# Antibody Fv design against a Bacillota glutaredoxin

Target, glutaredoxin from Bacillota: MKFYGTMVCPDCVKAREALNAAGVLFDYVDITVSTANMKEFLYLRDTHREFDAVKKAGAIGVPCFLQEDGSVVLDPQTLLEAAQQ

Starting Fv, numbered sequentially along each chain: VH: DVQLVESGGGLVQPGGSRKLSCAASGFTFSRYAMHWVRQAPEKGLEWVAYISSLGSYTYYADTVKGRFTISRDNPKNTLFLQMTSLRSEDTAMYYCARDAEFSEHNEHAMDVWGAGTTVTVSS VL: DIQLTQSPASLAVSLGQRVTISCRASESLLKLKKNGLQWYQQKPGQPPKLLIYAAKNLESGVPARFSGSGSGTDFSLNIHPVEEDDIAMYFCQQTANIPFTFGGGTKLEIK

The predicted pose of the binder on its target:
Amino acid sequence: MKFYGTMVCPDCVKAREALNAAGVLFDYVDITVSTANMKEFLYLRDTHREFDAVKKAGAIGVPCFLQEDGSVVLDPQTLLEAAQQ
Amino acid sequence: DVQLVESGGGLVQPGGSRKLSCAASGFTFSRYAMHWVRQAPEKGLEWVAYISSLGSYTYYADTVKGRFTISRDNPKNTLFLQMTSLRSEDTAMYYCARDAEFSEHNEHAMDVWGAGTTVTVSS
Amino acid sequence: DIQLTQSPASLAVSLGQRVTISCRASESLLKLKKNGLQWYQQKPGQPPKLLIYAAKNLESGVPARFSGSGSGTDFSLNIHPVEEDDIAMYFCQQTANIPFTFGGGTKLEIK
């Protein structure tokens, strides 16, 4: 699972804290450290309907979780509930 | 230069209390989970406690549950271990350690350690 | 709790030889294609130092003569060639499940 975000975003800091404490593994992709990482995130944001409400609100859409099956999750609680099964 | 410095150790009587401190420098403390790990004289390592980066999640070894409390003050870059109801088996060198969860892998490796502070529980 | 059994408990070798230290877990440490298994070196009078994380990955600044191998329940730390600076205790640690646990340690000495 890839976790797209930036540690200047409080929601990303909280999500990382919760997922780490729950033992949920991920590869972190900091969207602010390179244009390559930013482009990866923007591709997801431009091609997935999960971002429709985020775009309408004028928000960035982080944290963003890309699962191995290609699905996008924007709410870390979904991942935490799945880890409890 | 990344550094962790423990303090607050010393001699204490059984049933007593002690609060350890760990001062962090050279990194963004609030981005890292932290651990306490202890080592009895001539013995191996025992994990004691974990605290998440914002302090929202804490975990303890069964041997210290109900007696020890891990906490942190992120604005002051300081980690704490409040110990109560101390026993002779709590005699050890106490290390604070940084969790490497920010380093692109979240396998909870402890990549930075302090030099430790000794707690001796004796009559 | 996951128990880690290290072997041998101690050994003495000549400079330049190969050392293999074993760590065996009571249950699998493999989760989502990653092993929650670390190796630490502790020299006399010093705190532990991270050598290997996730079973096989060399920590920055650690000499290439150290390597890790294994998956699941059986893991090894390899040191080749052994140098005098390698006199230390070596510990494995699992972080697959809370409580996190350490192996009993392996003492390495030079003949």

All structures and binding outcomes described here were computed predictions, not measurements.

## The heavy-chain loops facing target Arg16, Glu17 and Asn20

Trial 1 combined heavy p.Ser103Asp and p.His108Gln, and came out far behind the starting design in the prediction. Heavy Ser103 had grazed target Arg16, and heavy His108 had hydrogen-bonded to the backbone of target Asn20. Glutamine may not have reproduced the ring's bonding geometry, but the variant could not be placed reliably, so its contacts were unknown.

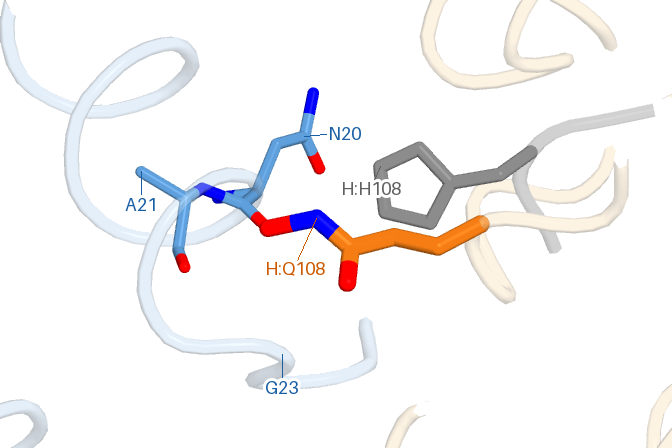
Heavy p.His108Gln near target Asn20, Ala21 and Gly23, with the old side chain in gray, the new one in orange and target residues in blue. Dashes in these pictures mark polar contacts in a single prediction; some don't hold up in repeat predictions, and the text doesn't count them.

In trial 2, heavy p.Arg31Phe and p.Ser52Tyr were expected to reduce affinity sharply. Heavy Arg31 had rested against target Met7, while heavy Ser52 had hydrogen-bonded to target Glu17, as had heavy residues 54 to 56. No dependable binding mode emerged. A tyrosine may have been too bulky for the loop cradling that glutamate.

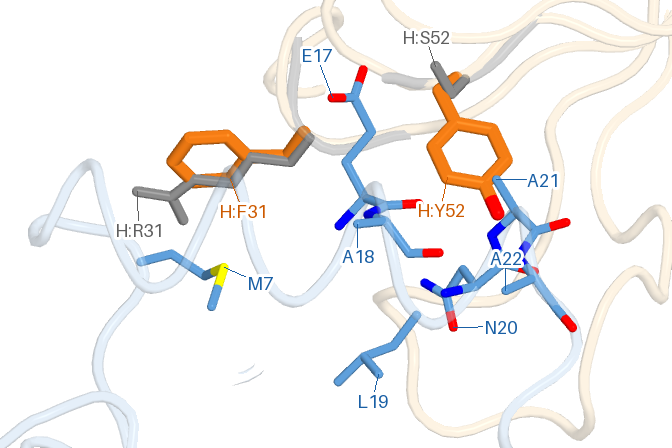
Heavy p.Ser52Tyr and p.Arg31Phe laid onto the earlier pose, with target Met7 and Glu17 through Ala22.

Trial 3 introduced heavy p.Ala33Asp, p.Ser53Leu and p.Glu107Ala, which came out ahead in the prediction and gave the current lead. Heavy Leu53 packed against target Glu17, which the serine had only brushed. Heavy Asp33 and Ala107 lightly touched target Asn20 and Leu25, respectively, where their predecessors had made no lasting contact. Heavy Glu101 gained a salt bridge to target Arg16 but stopped packing against target Asn20, and heavy Asn106 lost its bond to the target Val24 backbone. Leucine plausibly helped by covering the glutamate's nonpolar stem, although its effect was not isolated.

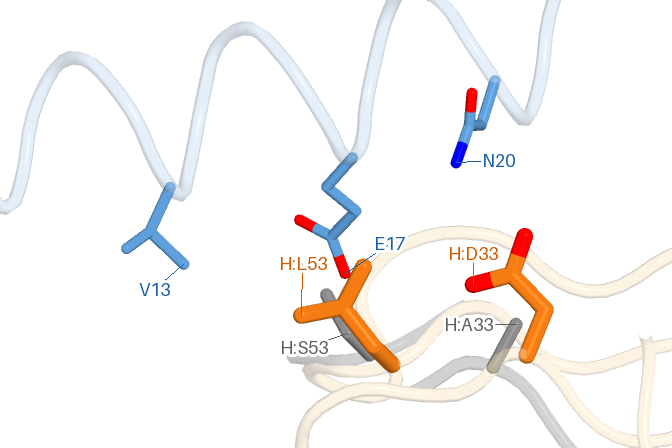
Heavy p.Ser53Leu and p.Ala33Asp with target Val13, Glu17 and Asn20.

Heavy p.Ser56Leu and p.Phe102Tyr, in trial 4, fell far behind the current lead in the prediction. Heavy Ser56 had bonded to target Glu17 through both backbone and side chain, and heavy Phe102 had lain against target Arg16. The new complex was too uncertain to interpret. Leucine removed a hydroxyl suited to the glutamate and tyrosine added one to a packing ring, either of which could have hurt.

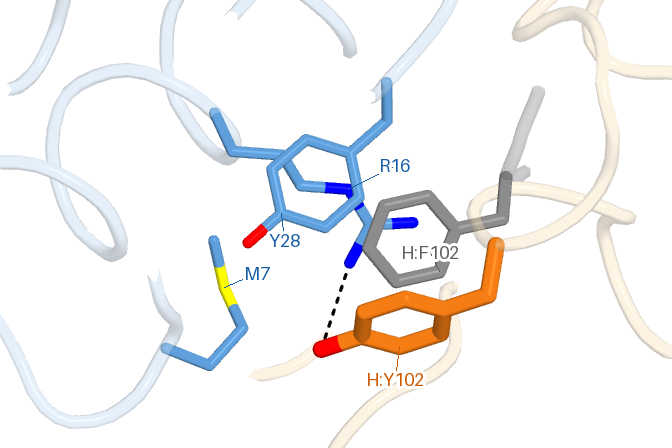
Heavy p.Phe102Tyr with target Met7, Arg16 and Tyr28.

## CDR-H1 and its partner loops

Trial 5 paired heavy p.Tyr32His with light p.Gly36Ala; the pair was expected to enhance affinity and was carried forward. Neither position contacted the target steadily, before or after. Elsewhere, heavy Phe102 gained packing against target Met7 and Phe26, while the salt bridge from heavy Glu101 to target Arg16 disappeared. The benefit was probably indirect, perhaps through the seating of CDR-H3.

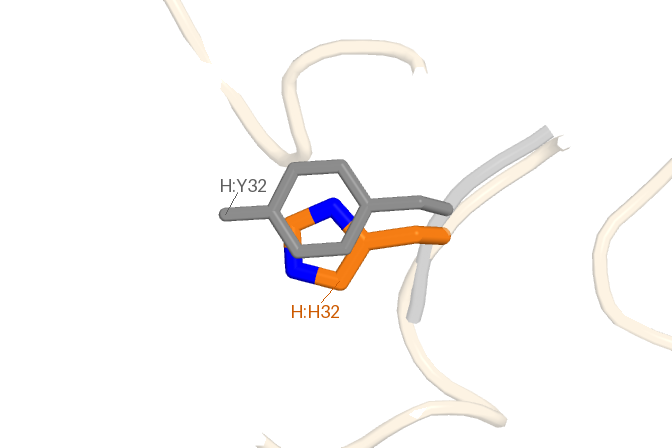
Heavy p.Tyr32His, with no target residue close enough to draw.

For trial 6, heavy p.Arg31Asp and p.Tyr57His brought a large predicted loss of affinity. Heavy Arg31 had packed against target Met7, bonded to its backbone, and used its own backbone to bond to target Arg16. Heavy Tyr57 had covered target Glu17, Ala18 and Ala21. The variant found no convincing position on the target. Aspartate probably lacked arginine's reach, and histidine offered a smaller, more polar cover for the helix's alanines.

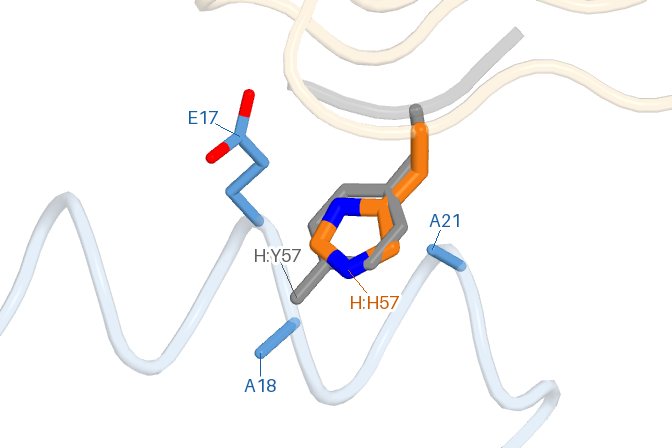
Heavy p.Tyr57His with target Glu17, Ala18 and Ala21.

## CDR-H3, CDR-H2 and the light-chain rim

Trial 7 tested heavy p.Glu104Asn with light p.Leu32Ser and p.Asn97Lys, finished about level in the prediction, and was not kept. Faint contacts from heavy Glu104 to target Asp27 and from light Leu32 to target Leu25 vanished, and light position 97 had no steady contact in either form. Heavy Asp33 and Asn106 gained hydrogen bonds while heavy Arg31 lost one. The substituted positions seemed tolerant, though opposing effects could have cancelled.

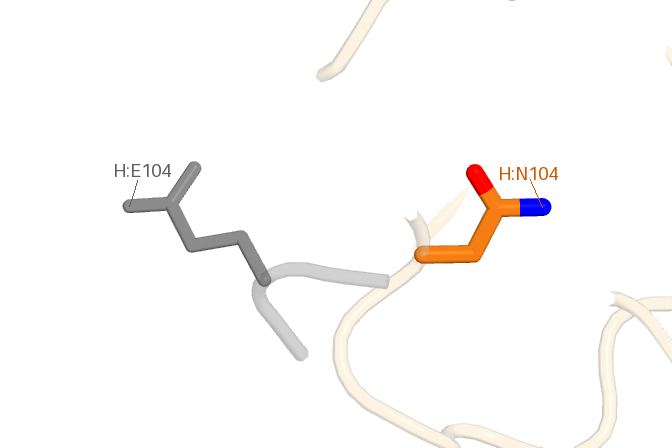
Heavy p.Glu104Asn, with the old binder laid onto the new pose and no target residue near enough to draw.

With heavy p.Leu54Arg, heavy p.Phe102Gln and light p.Leu32Ser, trial 8 came out far behind in the prediction. Heavy Arg54 kept the leucine's contacts with target Val13 and Glu17, reached target Lys14 and formed a salt bridge to Glu17. Heavy Gln102, however, only skimmed target Arg16, whereas phenylalanine had packed against target Met7, Arg16, Phe26 and Tyr28. Light Ser32 again lost touch with target Leu25, and heavy Arg31 and Gly55 each lost a backbone hydrogen bond. Losing the aromatic ring may have outweighed the new salt bridge.

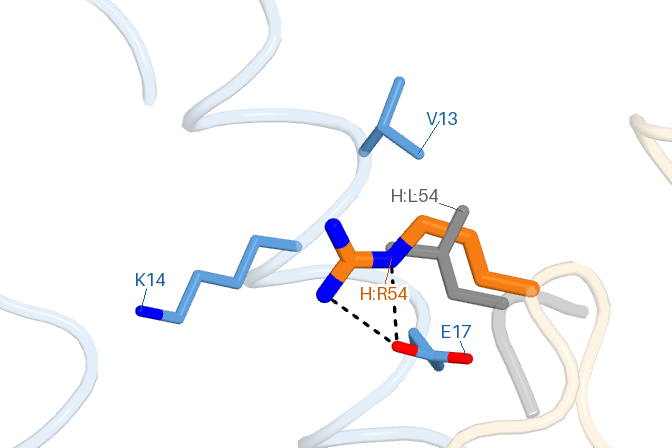
Heavy p.Leu54Arg with target Val13, Lys14 and Glu17.

Trial 9, heavy p.His105Ser with light p.Asn97Lys, was expected to reduce affinity. Heavy His105 had just reached target Leu25, and neither new residue made steady contact. Heavy Asn106 gained contacts, but heavy Leu53, heavy Phe102 and light Lys34 lost packing against target Arg16, Met7 and Leu25, respectively. Since the light substitution had appeared in the neutral trial 7, removing the histidine was the likelier cause.

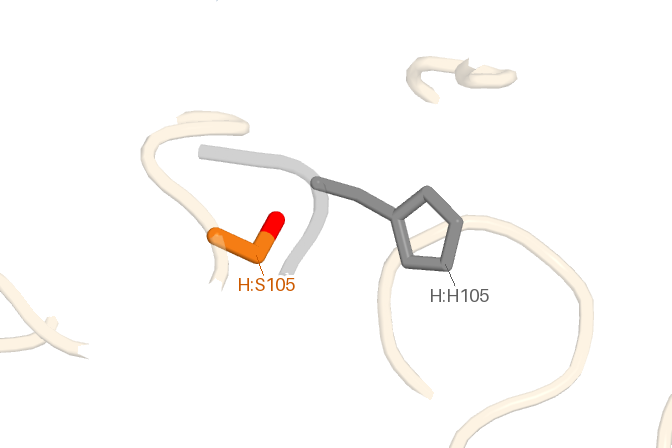
Heavy p.His105Ser, with no target residue within drawing range.

## The heavy-chain loops along the target helix

In trial 10, heavy p.Asp33Gly, p.Leu54Tyr and p.Tyr59Leu left the design far behind the current lead in the prediction. Heavy Asp33 had brushed target Asn20, heavy Leu54 had fitted against target Val13 and Glu17, and heavy Tyr59 had bonded to the backbone of target Ala21. Without a trustworthy new pose, added flexibility, crowding and the missing hydroxyl all remained possible explanations.

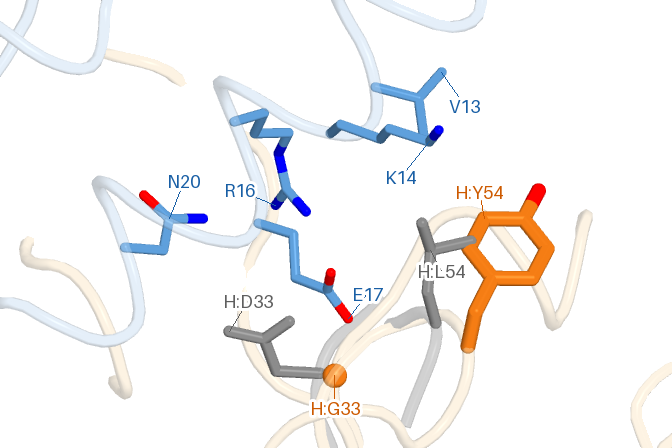
Heavy p.Leu54Tyr and p.Asp33Gly laid onto the earlier pose, with target Val13, Lys14, Arg16, Glu17 and Asn20.

Trial 11 made heavy p.Glu104His and p.Ala109Pro, and predicted affinity dropped steeply. The two positions had offered only a glancing contact between heavy Glu104 and target Asp27, and neither engaged the target afterwards. The pose shifted, however: heavy Ser52 and Leu53 stopped packing against target Glu17, and heavy Asp33 came near that like-charged residue. Proline may have reshaped CDR-H3 by restricting its backbone.

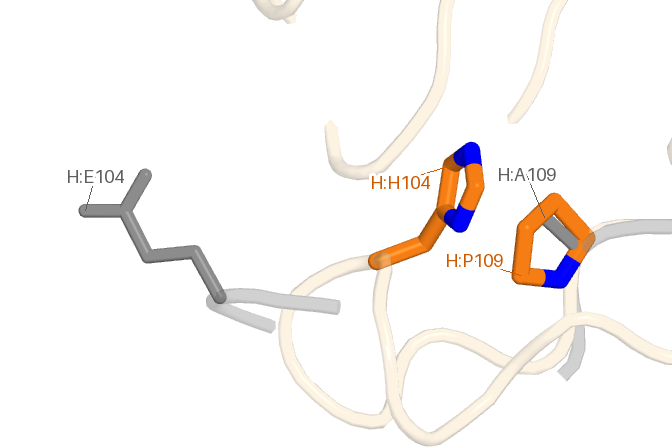
Heavy p.Glu104His and p.Ala109Pro, with the old binder laid onto the new pose and no target residue close enough to show.

## The loops near target Leu25 and Met7

Heavy p.Asn106Ser and light p.Leu32Ser, in trial 12, came out ahead in the prediction and entered the current lead. Heavy Asn106 had hydrogen-bonded to target Asn20, whereas the serine merely grazed target Leu25. Light position 32 gave up its own slight contact with that leucine. The contacts did not explain the gain.

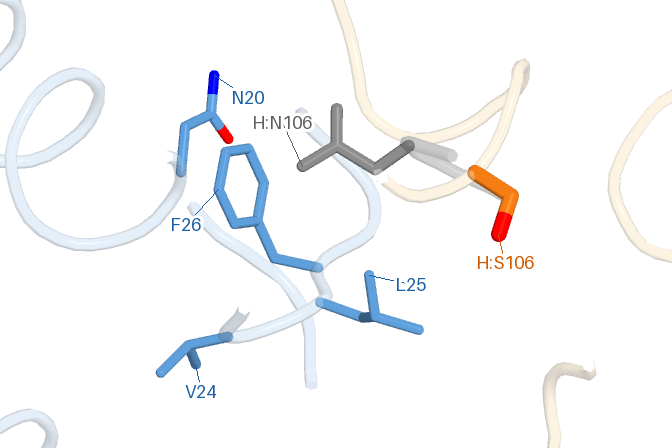
Heavy p.Asn106Ser with target Asn20, Val24, Leu25 and Phe26.

Trial 13 combined heavy p.Arg31Phe, p.Glu104Asn and the reversion p.Ser106Asn, and was expected to reduce affinity greatly. Heavy Phe31 still lay against target Met7 but lacked the backbone bond to target Arg16, and heavy position 104 remained without steady contact. Heavy Asn106 bonded to target Asn20 and the backbones of target Val24 and Phe26, and packed against target Leu25 and Phe26. These extra contacts did not rescue the design. All three trials that replaced heavy Arg31 fared poorly, suggesting that it mattered, though it was never changed alone.

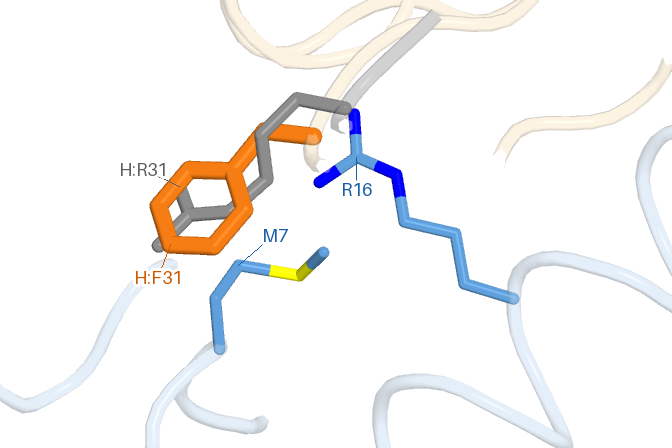
Heavy p.Arg31Phe with target Met7 and Arg16.

## CDR-H2 around target Glu17 and Ala21

In trial 14, heavy p.Leu53Lys and p.Ala107Tyr trailed the current lead by a wide margin in the prediction. Heavy Leu53 had packed against target Arg16 and Glu17, and heavy Ala107 had lightly touched target Leu25. The variant's placement was unreliable. Lysine may have been repelled by the arginine despite the nearby glutamate, or tyrosine may have lacked room.

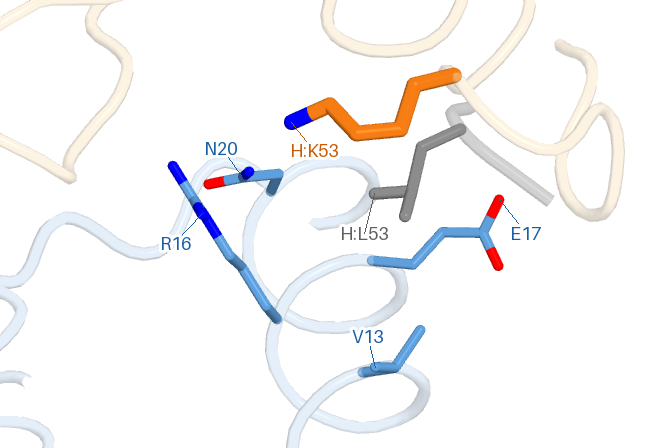
Heavy p.Leu53Lys with target Val13, Arg16, Glu17 and Asn20.

Trial 15 introduced heavy p.Gly55Lys and p.Tyr59Phe, which were expected to reduce affinity substantially. Heavy Lys55 only brushed target Glu17, to which the glycine backbone had bonded. Heavy Phe59 kept its packing against target Ala21 but, lacking a hydroxyl, lost the bond to that residue's backbone. Either lost bond could have contributed, and glycine may have allowed a turn that lysine adopts less easily.

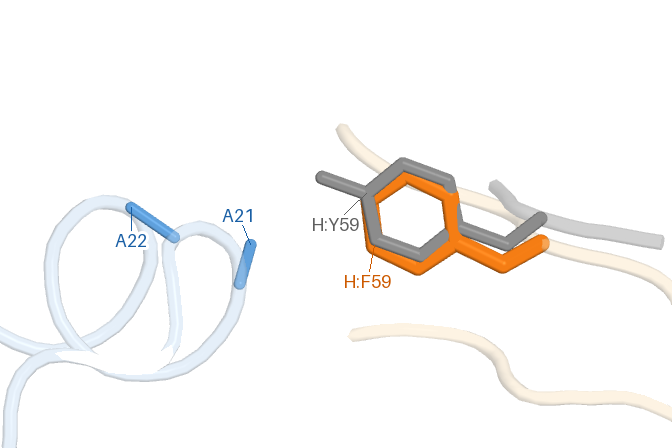
Heavy p.Tyr59Phe with target Ala21 and Ala22.

## The whole interface

The best design was that of trial 12, which came out far ahead of the start in the prediction, with a moderately confident interface. It carried heavy p.Tyr32His, p.Ala33Asp, p.Ser53Leu, p.Asn106Ser and p.Glu107Ala, plus light p.Leu32Ser and p.Gly36Ala.

Final design: VH: DVQLVESGGGLVQPGGSRKLSCAASGFTFSRHDMHWVRQAPEKGLEWVAYISLLGSYTYYADTVKGRFTISRDNPKNTLFLQMTSLRSEDTAMYYCARDAEFSEHSAHAMDVWGAGTTVTVSS VL: DIQLTQSPASLAVSLGQRVTISCRASESLLKSKKNALQWYQQKPGQPPKLLIYAAKNLESGVPARFSGSGSGTDFSLNIHPVEEDDIAMYFCQQTANIPFTFGGGTKLEIK

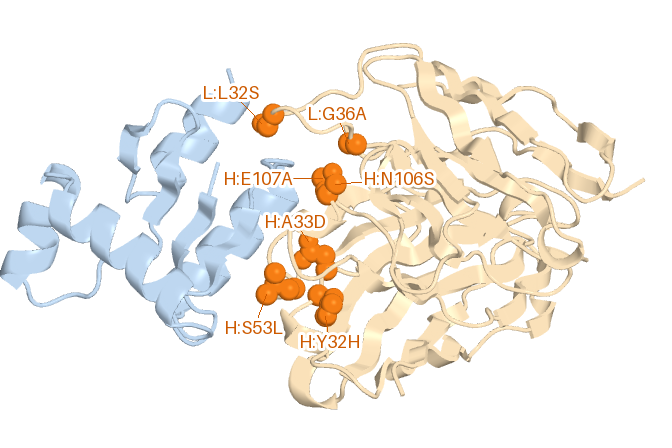
The final complex, with the target in pale blue, the binder in pale orange and side chains that differ from the start as orange spheres.

The predictions favored a CDR-H2 that surrounded target Glu17 with hydrogen bonds from small residues, heavy Ser52, Gly55 and Ser56, alongside nonpolar packing from heavy Leu53 and Leu54. Heavy Tyr57 and Tyr59 laid aromatic rings over target Ala21, with Tyr59 also supplying a hydroxyl for its backbone.

Around this core, they favored heavy Arg31 beside target Met7 and Arg16, heavy Phe102 against target Tyr28, heavy His108 at target Asn20, and small side chains at heavy positions 106 and 107. Light Lys33 and Lys34 formed modelled salt bridges with target Glu68 and Asp27, respectively, but were never varied.

Because substitutions always came in groups, the warnings were inferences. The predictions disfavored designs that enlarged the small CDR-H2 residues, put positive charges in place of its leucines, replaced heavy Arg31 or the contacting aromatic residues, or placed proline at heavy position 109. An added salt bridge or hydrogen bond did not by itself signal higher predicted affinity.